The target is an ankyrin repeat domain-containing protein, or one domain of it: MSGSDFSALHDRAANGDPDAIGELIELAAEREDFDLLRQLAANGSQDAADQLVELATEKGDVEELRRLAAGGSRDAADVLSELES

The starting design is a 93-residue minibinder: SPVEELEEEFREQLIRLLRRLAEKHEGRQREVVEEILDRAEGGEPLADVLETVNELLEEYANPKHIHIKLILKRIGRVLNRFVRMAKKLAAAQ

Predicted structure:
């Protein structure tokens, strides 16, 4: 995706377009862009939060999982529980 | 035709995702991914594939299945976006 296309997508997501938000989440997952996923989650996207858990799990990022669990993610807590068992 | 074109774009995106997931996982996770992949490659309407994913999410709701659940949620996000956009496109006609 070109820089111009990404910028247009980001603008649509910033305006609350759920289709743009969903596409941006998929791109962030492919790029392993934790910062973008955290930003989308902080703005209220449950899908972005779920994607953060998946990405952190894939990478074995226990610190990220702990932050997500502390923030209320049941899925992150379940992953941590499995790792500690 | 516009909805059909949208579905084909999403089918290609979904199949690419499913193949990556099947390559990364083994055992039950891989089996679940491959079942969904077979349906997508077989041309099943994506709304029906989403129904299958939702049924699997219920089946694997127990926390002991967290890794399968995460995989299914990833797949469901793509399918939910397709269904939402398809409904929007159909309503515009």
């Amino acid at each position: 995706m070109s820089g111009s296309d990404f910028s247009a997508l980001h603008d649509r997501a910033a305006n609350g377009d759920p289709d743009a938000i969903g596409e941006l989440i998929e791109l962030a997952a492919e790029r392993e862009d934790f910062d973008l996923l955290r930003q989308l989650a902080a703005n209220g996207s449950q899908d972005a939060a779920d994607q953060l858990v998946e990405l952190a799990t894939e990478k074995g990022d226990v610190e990220e999982l702990r932050r997500l669990a502390a923030g209320g993610s049941r899925d992150a807590a379940d992953v941590l529980s499995e790792l500690e068992s | 035709s516009p909805v059909e074109e949208l579905e084909e774009e999403f089918r290609e995106q979904l199949i690419r995702l499913l193949r990556r997931l099947a390559e990364k996982h083994e055992g039950r996770q891989r089996e679940v991914v491959e079942e969904i992949l077979d349906r997508a490659e077989g041309g099943e309407p994506l709304a029906d594939v989403l129904e299958t994913v939702n049924e699997l999410l219920e089946e694997y709701a127990n926390p002991k299945h967290i890794h399968i659940k995460l995989i299914l949620k990833r797949i469901g996000r793509v399918l939910n976006r397709f269904v939402r956009m398809a409904k929007k496109l159909a309503a515009a006609q």

The target's site is mostly helical and strongly acidic, including D19, E23, E26, E30, D47, D50, E54, E58, D75, D78 and E82. Among these lie polar Q51 and T57 and nonpolar P18, V53 and V79. The binder faces the site mainly with helix 4, with helix 1 alongside. All structures and binding outcomes here are computed, not measured. Each candidate makes swaps in the best design so far and is compared with it.

## Candidate 1: Q13E

Problem: What does Q13E, an added acid on binder helix 1, do?

Solution: Predicted binding is unchanged, and the swap is dropped. Q13 only grazes target E26. The glutamate puts a like charge nearby, apparently tolerable at so marginal a contact.

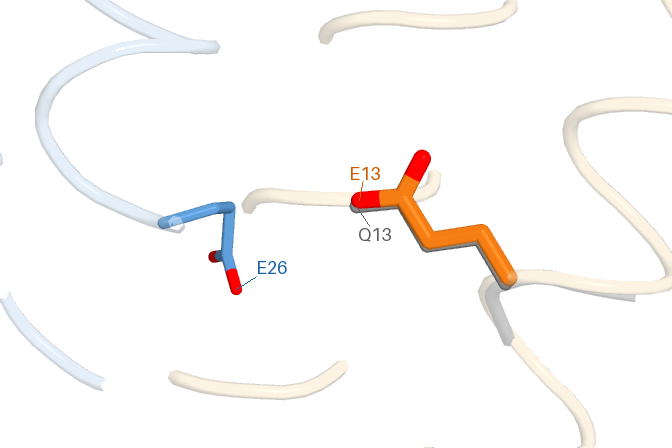
Q13E near target E26, with the old side chain gray, the new one orange and the target blue. Each close-up shows one of several predicted models, with close polar atoms joined by dashes; the discussion ignores those that don't recur across predictions.

## Candidate 2: K73L and R74G

Problem: How does helix 4 fare with K73L and R74G?

Solution: The pair is predicted to destabilize the complex greatly and is discarded. K73 forms salt bridges with target D50 and D75, which leucine merely brushes. R74 pairs with target E26 and E54 and hydrogen-bonds to Q51, whereas glycine offers only a backbone hydrogen bond to E54. Glycine also tends to weaken helices, but this candidate cannot separate the swaps.

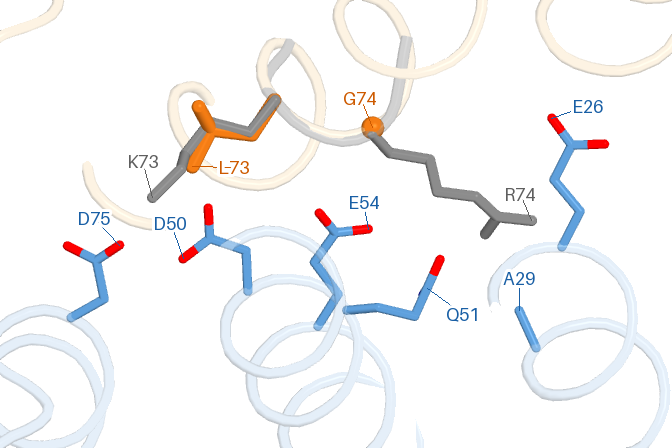
K73L and R74G amid target E26, D50, Q51, E54 and D75.

## Candidate 3: R74M and R77K

Problem: What follows from R74M and R77K, a turn apart on helix 4?

Solution: The predicted effect is strongly negative, so neither stays. Methionine rests against target E54 without R74's polar bonds. Lysine at 77 trades arginine's bonds to target Q51 and E54 for salt bridges with D47 and D50. Losing the network around Q51 and E54 is a plausible cause.

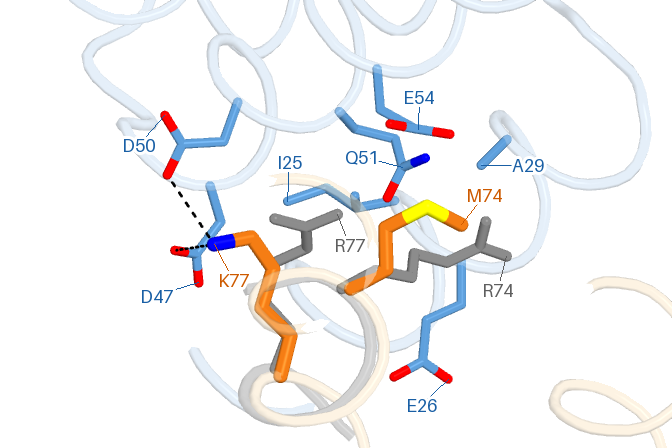
R74M and R77K with target E26, D47, D50, Q51 and E54.

## Candidate 4: R77I

Problem: What happens with R77I alone?

Solution: This candidate is expected to be a weaker binder and is set aside. Isoleucine still lies against target D47 and Q51, but loses the hydrogen bond to Q51 and the salt bridge with E54. Nonpolar contact seems insufficient here.

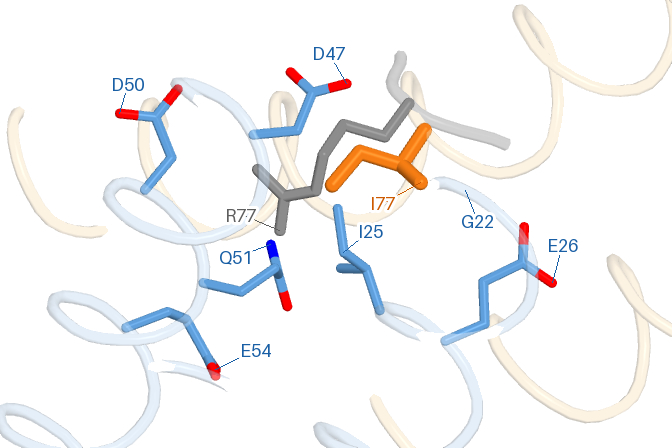
R77I beside target D47, Q51 and E54.

## Candidate 5: R84I

Problem: How does R84I, farther along helix 4, compare?

Solution: Predicted binding is reduced, so arginine stays. R84 leans on target P18, hydrogen-bonds to its backbone and pairs with D19. Isoleucine hardly reaches D19, and probably lacks the length and polar tip this spot favors.

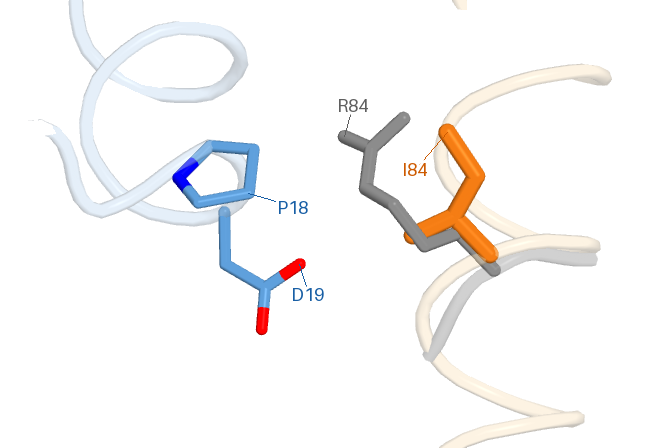
R84I next to target P18 and D19.

## Candidate 6: L70I and K73H

Problem: What do L70I and K73H do together on helix 4?

Solution: They are predicted to be very harmful and are rejected. L70 nestles against target V53, T57 and D75, while isoleucine, branched nearer the backbone, meets E54 instead. Histidine loses K73's salt bridges with target D50 and D75. Binder K69 and R77 also lose salt bridges, suggesting a wider disturbance.

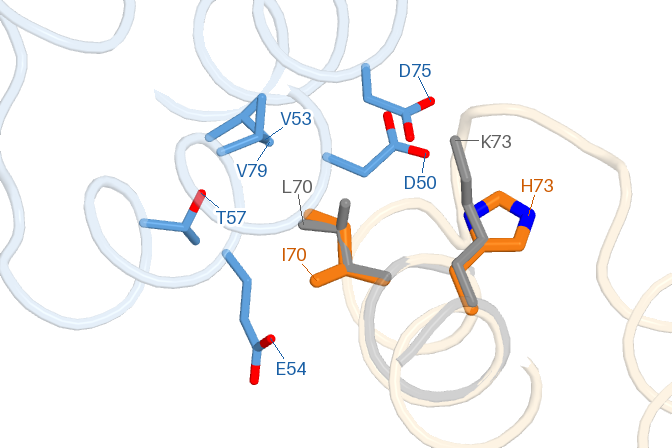
L70I and K73H among target D50, V53, E54, T57 and D75.

## Candidate 7: H67Y and M85Q

Problem: What comes of H67Y and M85Q, toward opposite ends of helix 4?

Solution: Predicted binding is improved, and both swaps enter the best design so far. H67 hydrogen-bonds to target E82, whereas tyrosine's larger ring lies against both T57 and E82. Binder I66 gains contact with E82 too. Glutamine at 85 touches target D19 as methionine does. Broader packing around 67 may explain the gain, though neither swap is tested alone.

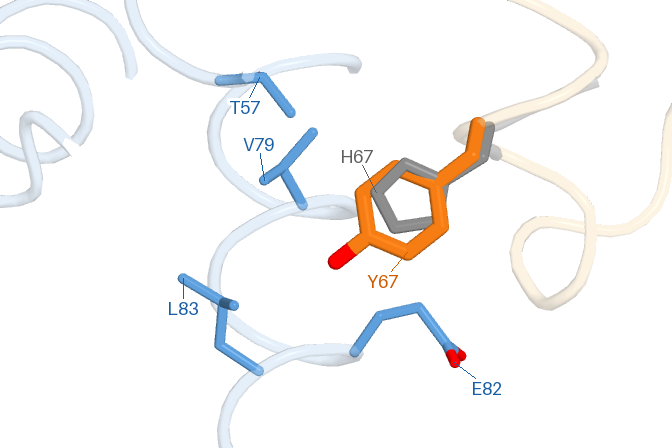
H67Y with target T57, V79, E82 and L83.

## Candidate 8: K64R

Problem: Does K64R, in the binder loop before helix 4, matter?

Solution: It is predicted to be harmless but brings no gain, so it is left out. Either side chain only skims target E82.

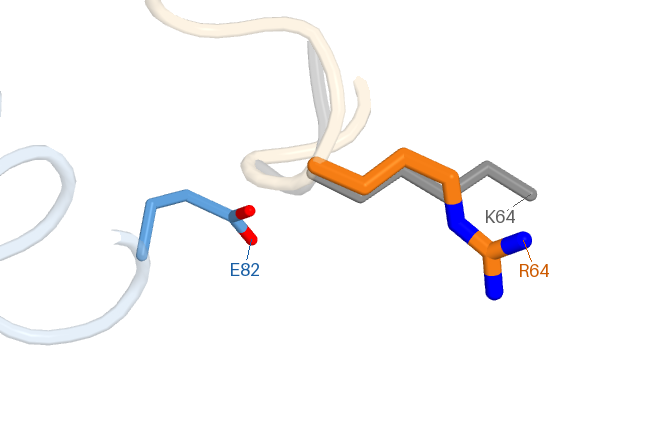
K64R near target E82.

## Candidate 9: E26K

Problem: What does E26K, a charge reversal in a binder loop, do?

Solution: The predicted effect is neutral, and the binder keeps its glutamate. Neither residue makes lasting contact with the target, which probably leaves the added positive charge without a partner.

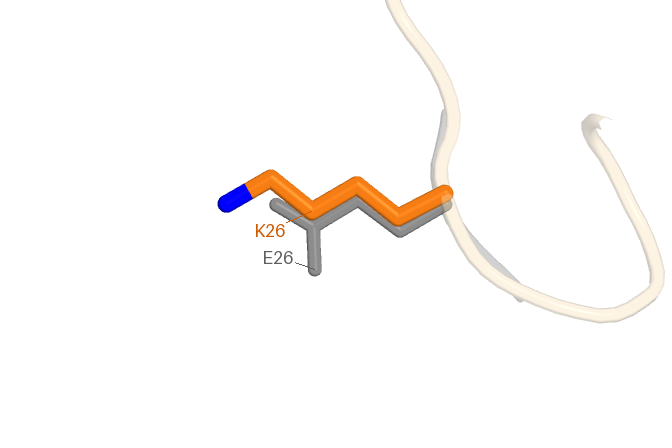
E26K on the binder, with no target residue close enough to draw.

## Candidate 10: K88R

Problem: How does K88R, late in helix 4, perform?

Solution: Predicted binding stays about level, and lysine remains. Both residues form a salt bridge with target D19, so either positive group seems to serve.

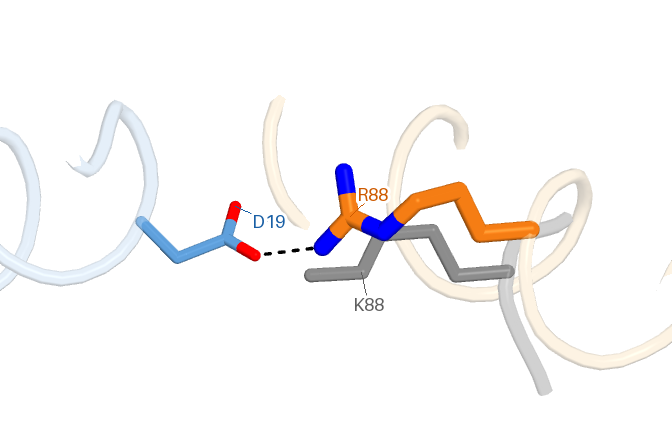
K88R beside target D19.

## Candidate 11: K24R

Problem: What about K24R, on helix 1?

Solution: This candidate is expected to bind about as well and is not adopted. Arginine simply takes over lysine's salt bridge with target E58.

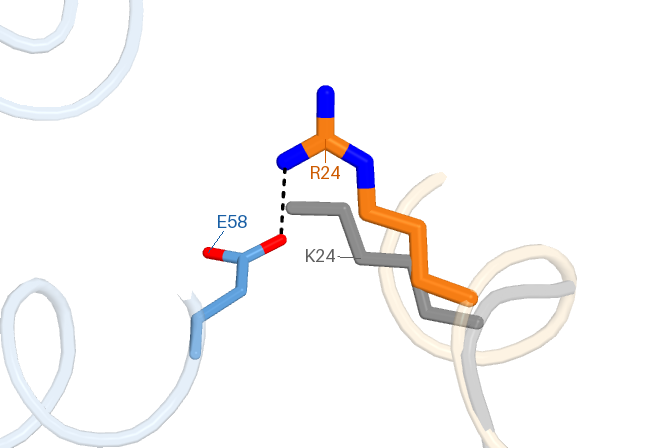
K24R beside target E58.

## Candidate 12: K73L

Problem: What does K73L do by itself?

Solution: Predicted binding is essentially unchanged, and K73 is retained. Leucine keeps contact with target D50 but gives up the salt bridges with D50 and D75, which appear dispensable. That points to R74G, or the combination, as the trouble in candidate 2, although the surrounding design now differs.

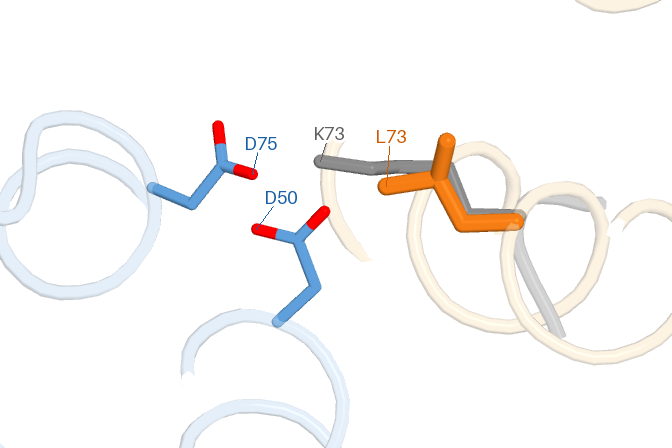
K73L with target D50 and D75.

## Candidate 13: H65Y

Problem: Does H65Y, just before helix 4, make a difference?

Solution: The predicted effect is negligible, so the swap is dropped. Neither ring settles against the target.

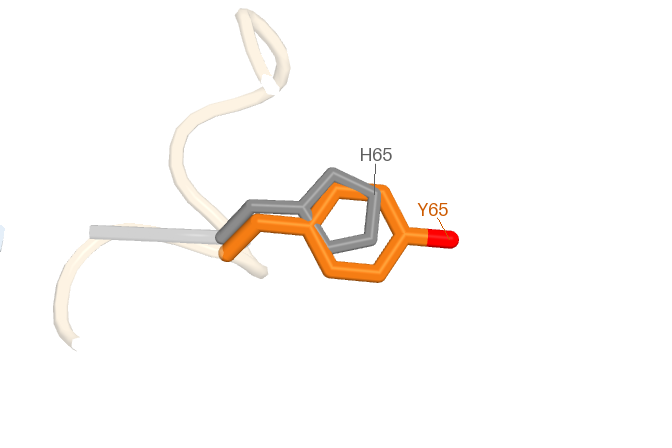
H65Y, with no target residue close enough to draw.

## Candidate 14: R20E and I66Y

Problem: How do R20E on helix 1 and I66Y on helix 4 fare?

Solution: The candidate is expected to be a much weaker binder and is discarded. R20E removes a salt bridge with target E30. I66 fits against target D75, D78, V79 and E82, while tyrosine keeps V79 and E82 but leaves the aspartates for T57. Binder Y67 loses its contact with E82, and K69 its bridge to D75. Crowding, charge reversal or both could be responsible.

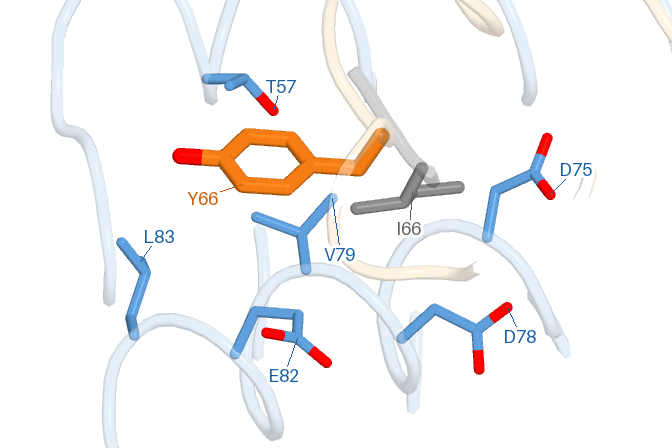
I66Y among target T57, D75, D78, V79 and E82.

## Candidate 15: R74D and R84W

Problem: What results from R74D and R84W, both on helix 4?

Solution: Predicted binding is sharply reduced, and neither is kept. Aspartate replaces R74's salt bridges to target E26 and E54 with a like charge beside E54. Tryptophan covers target P18 and D19, exchanging R84's salt bridge with D19 for a hydrogen bond. Repulsion at 74 is a likely contributor, but the swaps are not separated.

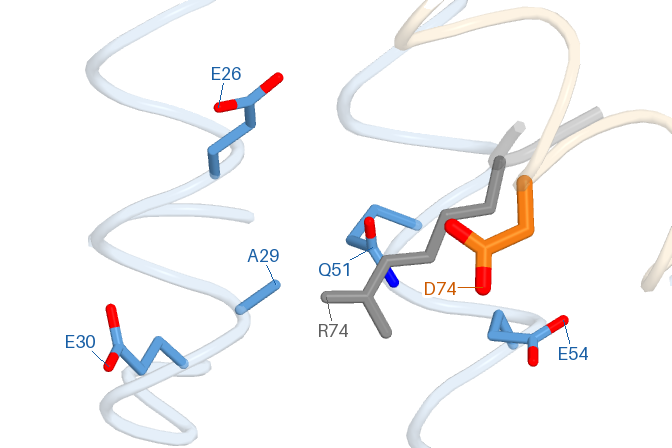
R74D facing target E26, Q51 and E54.

## Candidate 16: Q13R and K69M

Problem: What is the net effect of Q13R on helix 1 and K69M on helix 4?

Solution: The pair is predicted to leave the complex about as stable and is not carried forward. Binder R13 and R81 gain salt bridges with target E23, while methionine abandons K69's bridge to D75. The changes may cancel, or each may matter little.

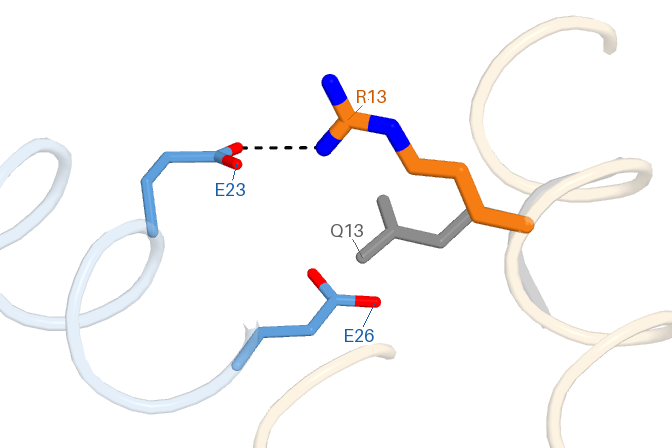
Q13R near target E23 and E26.

## Candidate 17: P63R and R77N

Problem: What happens with P63R in the loop and R77N on helix 4?

Solution: The predicted effect is negative, so both are dropped. Arginine at 63 touches target D78 as proline does. The short asparagine keeps contact with target D47 but loses R77's bonds to Q51 and E54. This resembles R77I, though replacing proline may also contribute.

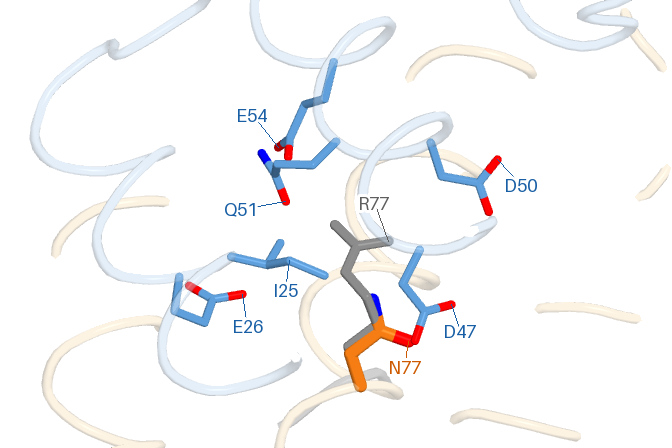
R77N with target D47, Q51 and E54.

## Candidate 18: R74H

Problem: What does R74H do in the middle of helix 4?

Solution: It is predicted to stabilize the complex and joins the best design so far. Histidine replaces salt bridges to target E26 and E54 with hydrogen bonds to E26, Q51 and E54, still resting against E54. Binder R77 gains a bridge to target E26, although P63, K69 and K73 lose some contacts. Well-placed hydrogen bonds seem to matter more here than a full positive charge. Glycine, methionine and aspartate do not supply this network.

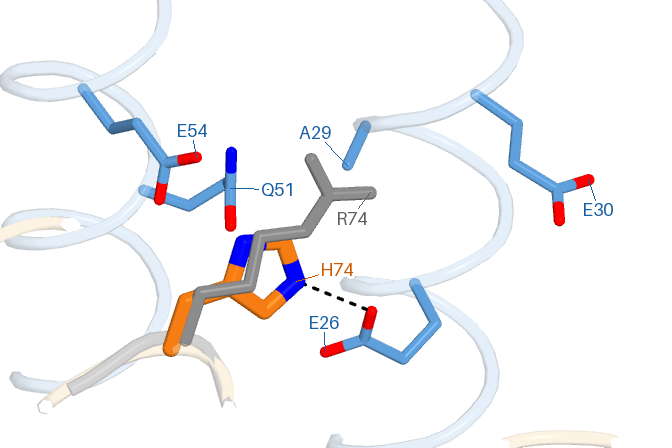
R74H with target E26, Q51 and E54.

## Candidate 19: L17I

Problem: How does L17I, on helix 1, compare?

Solution: Predicted binding hardly moves, and leucine stays. Isoleucine sits more firmly against target E26, and binder R77 gains packing against Q51, without evident benefit.

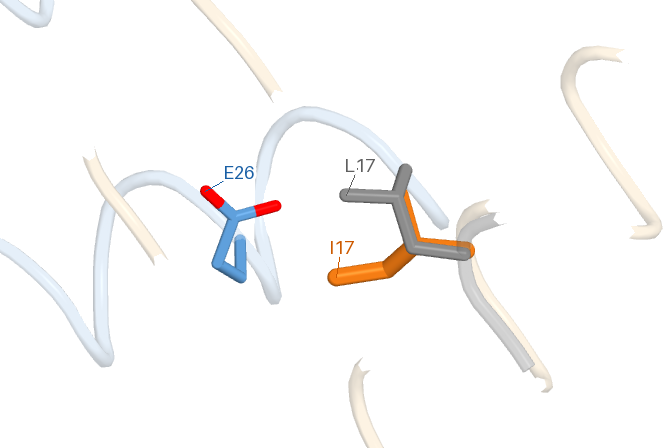
L17I beside target E26.

## What the target favors

The best design overall is candidate 18, carrying H67Y, R74H and M85Q: SPVEELEEEFREQLIRLLRRLAEKHEGRQREVVEEILDRAEGGEPLADVLETVNELLEEYANPKHIYIKLILKHIGRVLNRFVRQAKKLAAAQ

It is expected to be a much stronger binder than the starting design, and its interface is modelled with confidence.

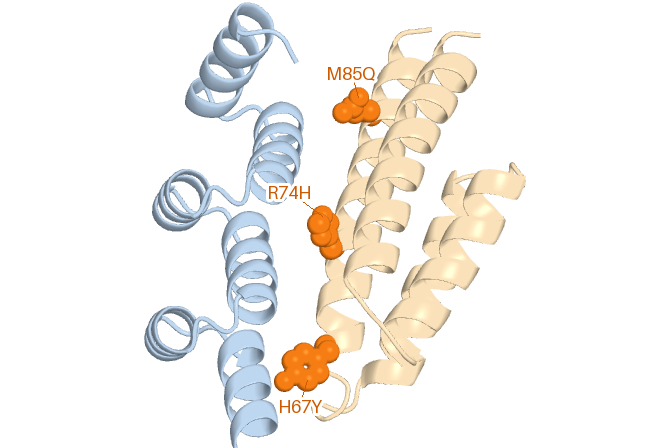
The final complex, with the target pale blue, the binder pale orange and the changed side chains as orange spheres.

The predictions favor a helix that meets this acidic surface with well-placed polar groups. At its center, they prefer histidine at binder position 74, bonding to target E26, Q51 and E54, and a long arginine at 77. Toward target D19, they favor arginine over isoleucine at 84 and accept lysine or arginine at 88, with R81 and Q85 also in contact. At the other end, binder I66, Y67 and L70 cover the patch around target V53, T57, V79 and E82, although the evidence for each comes from paired swaps. On helix 1, R16 and R20 pair with target E30, and either lysine or arginine at 24 pairs with E58.

The predictions disfavor isoleucine at binder position 77 or 84. Paired swaps also suggest avoiding glycine, methionine or aspartate at 74, tyrosine at 66, isoleucine at 70 and glutamate at 20. Positive charge is not uniformly valuable: leucine is tolerated at 73, and adding charge away from the interface brings no predicted gain.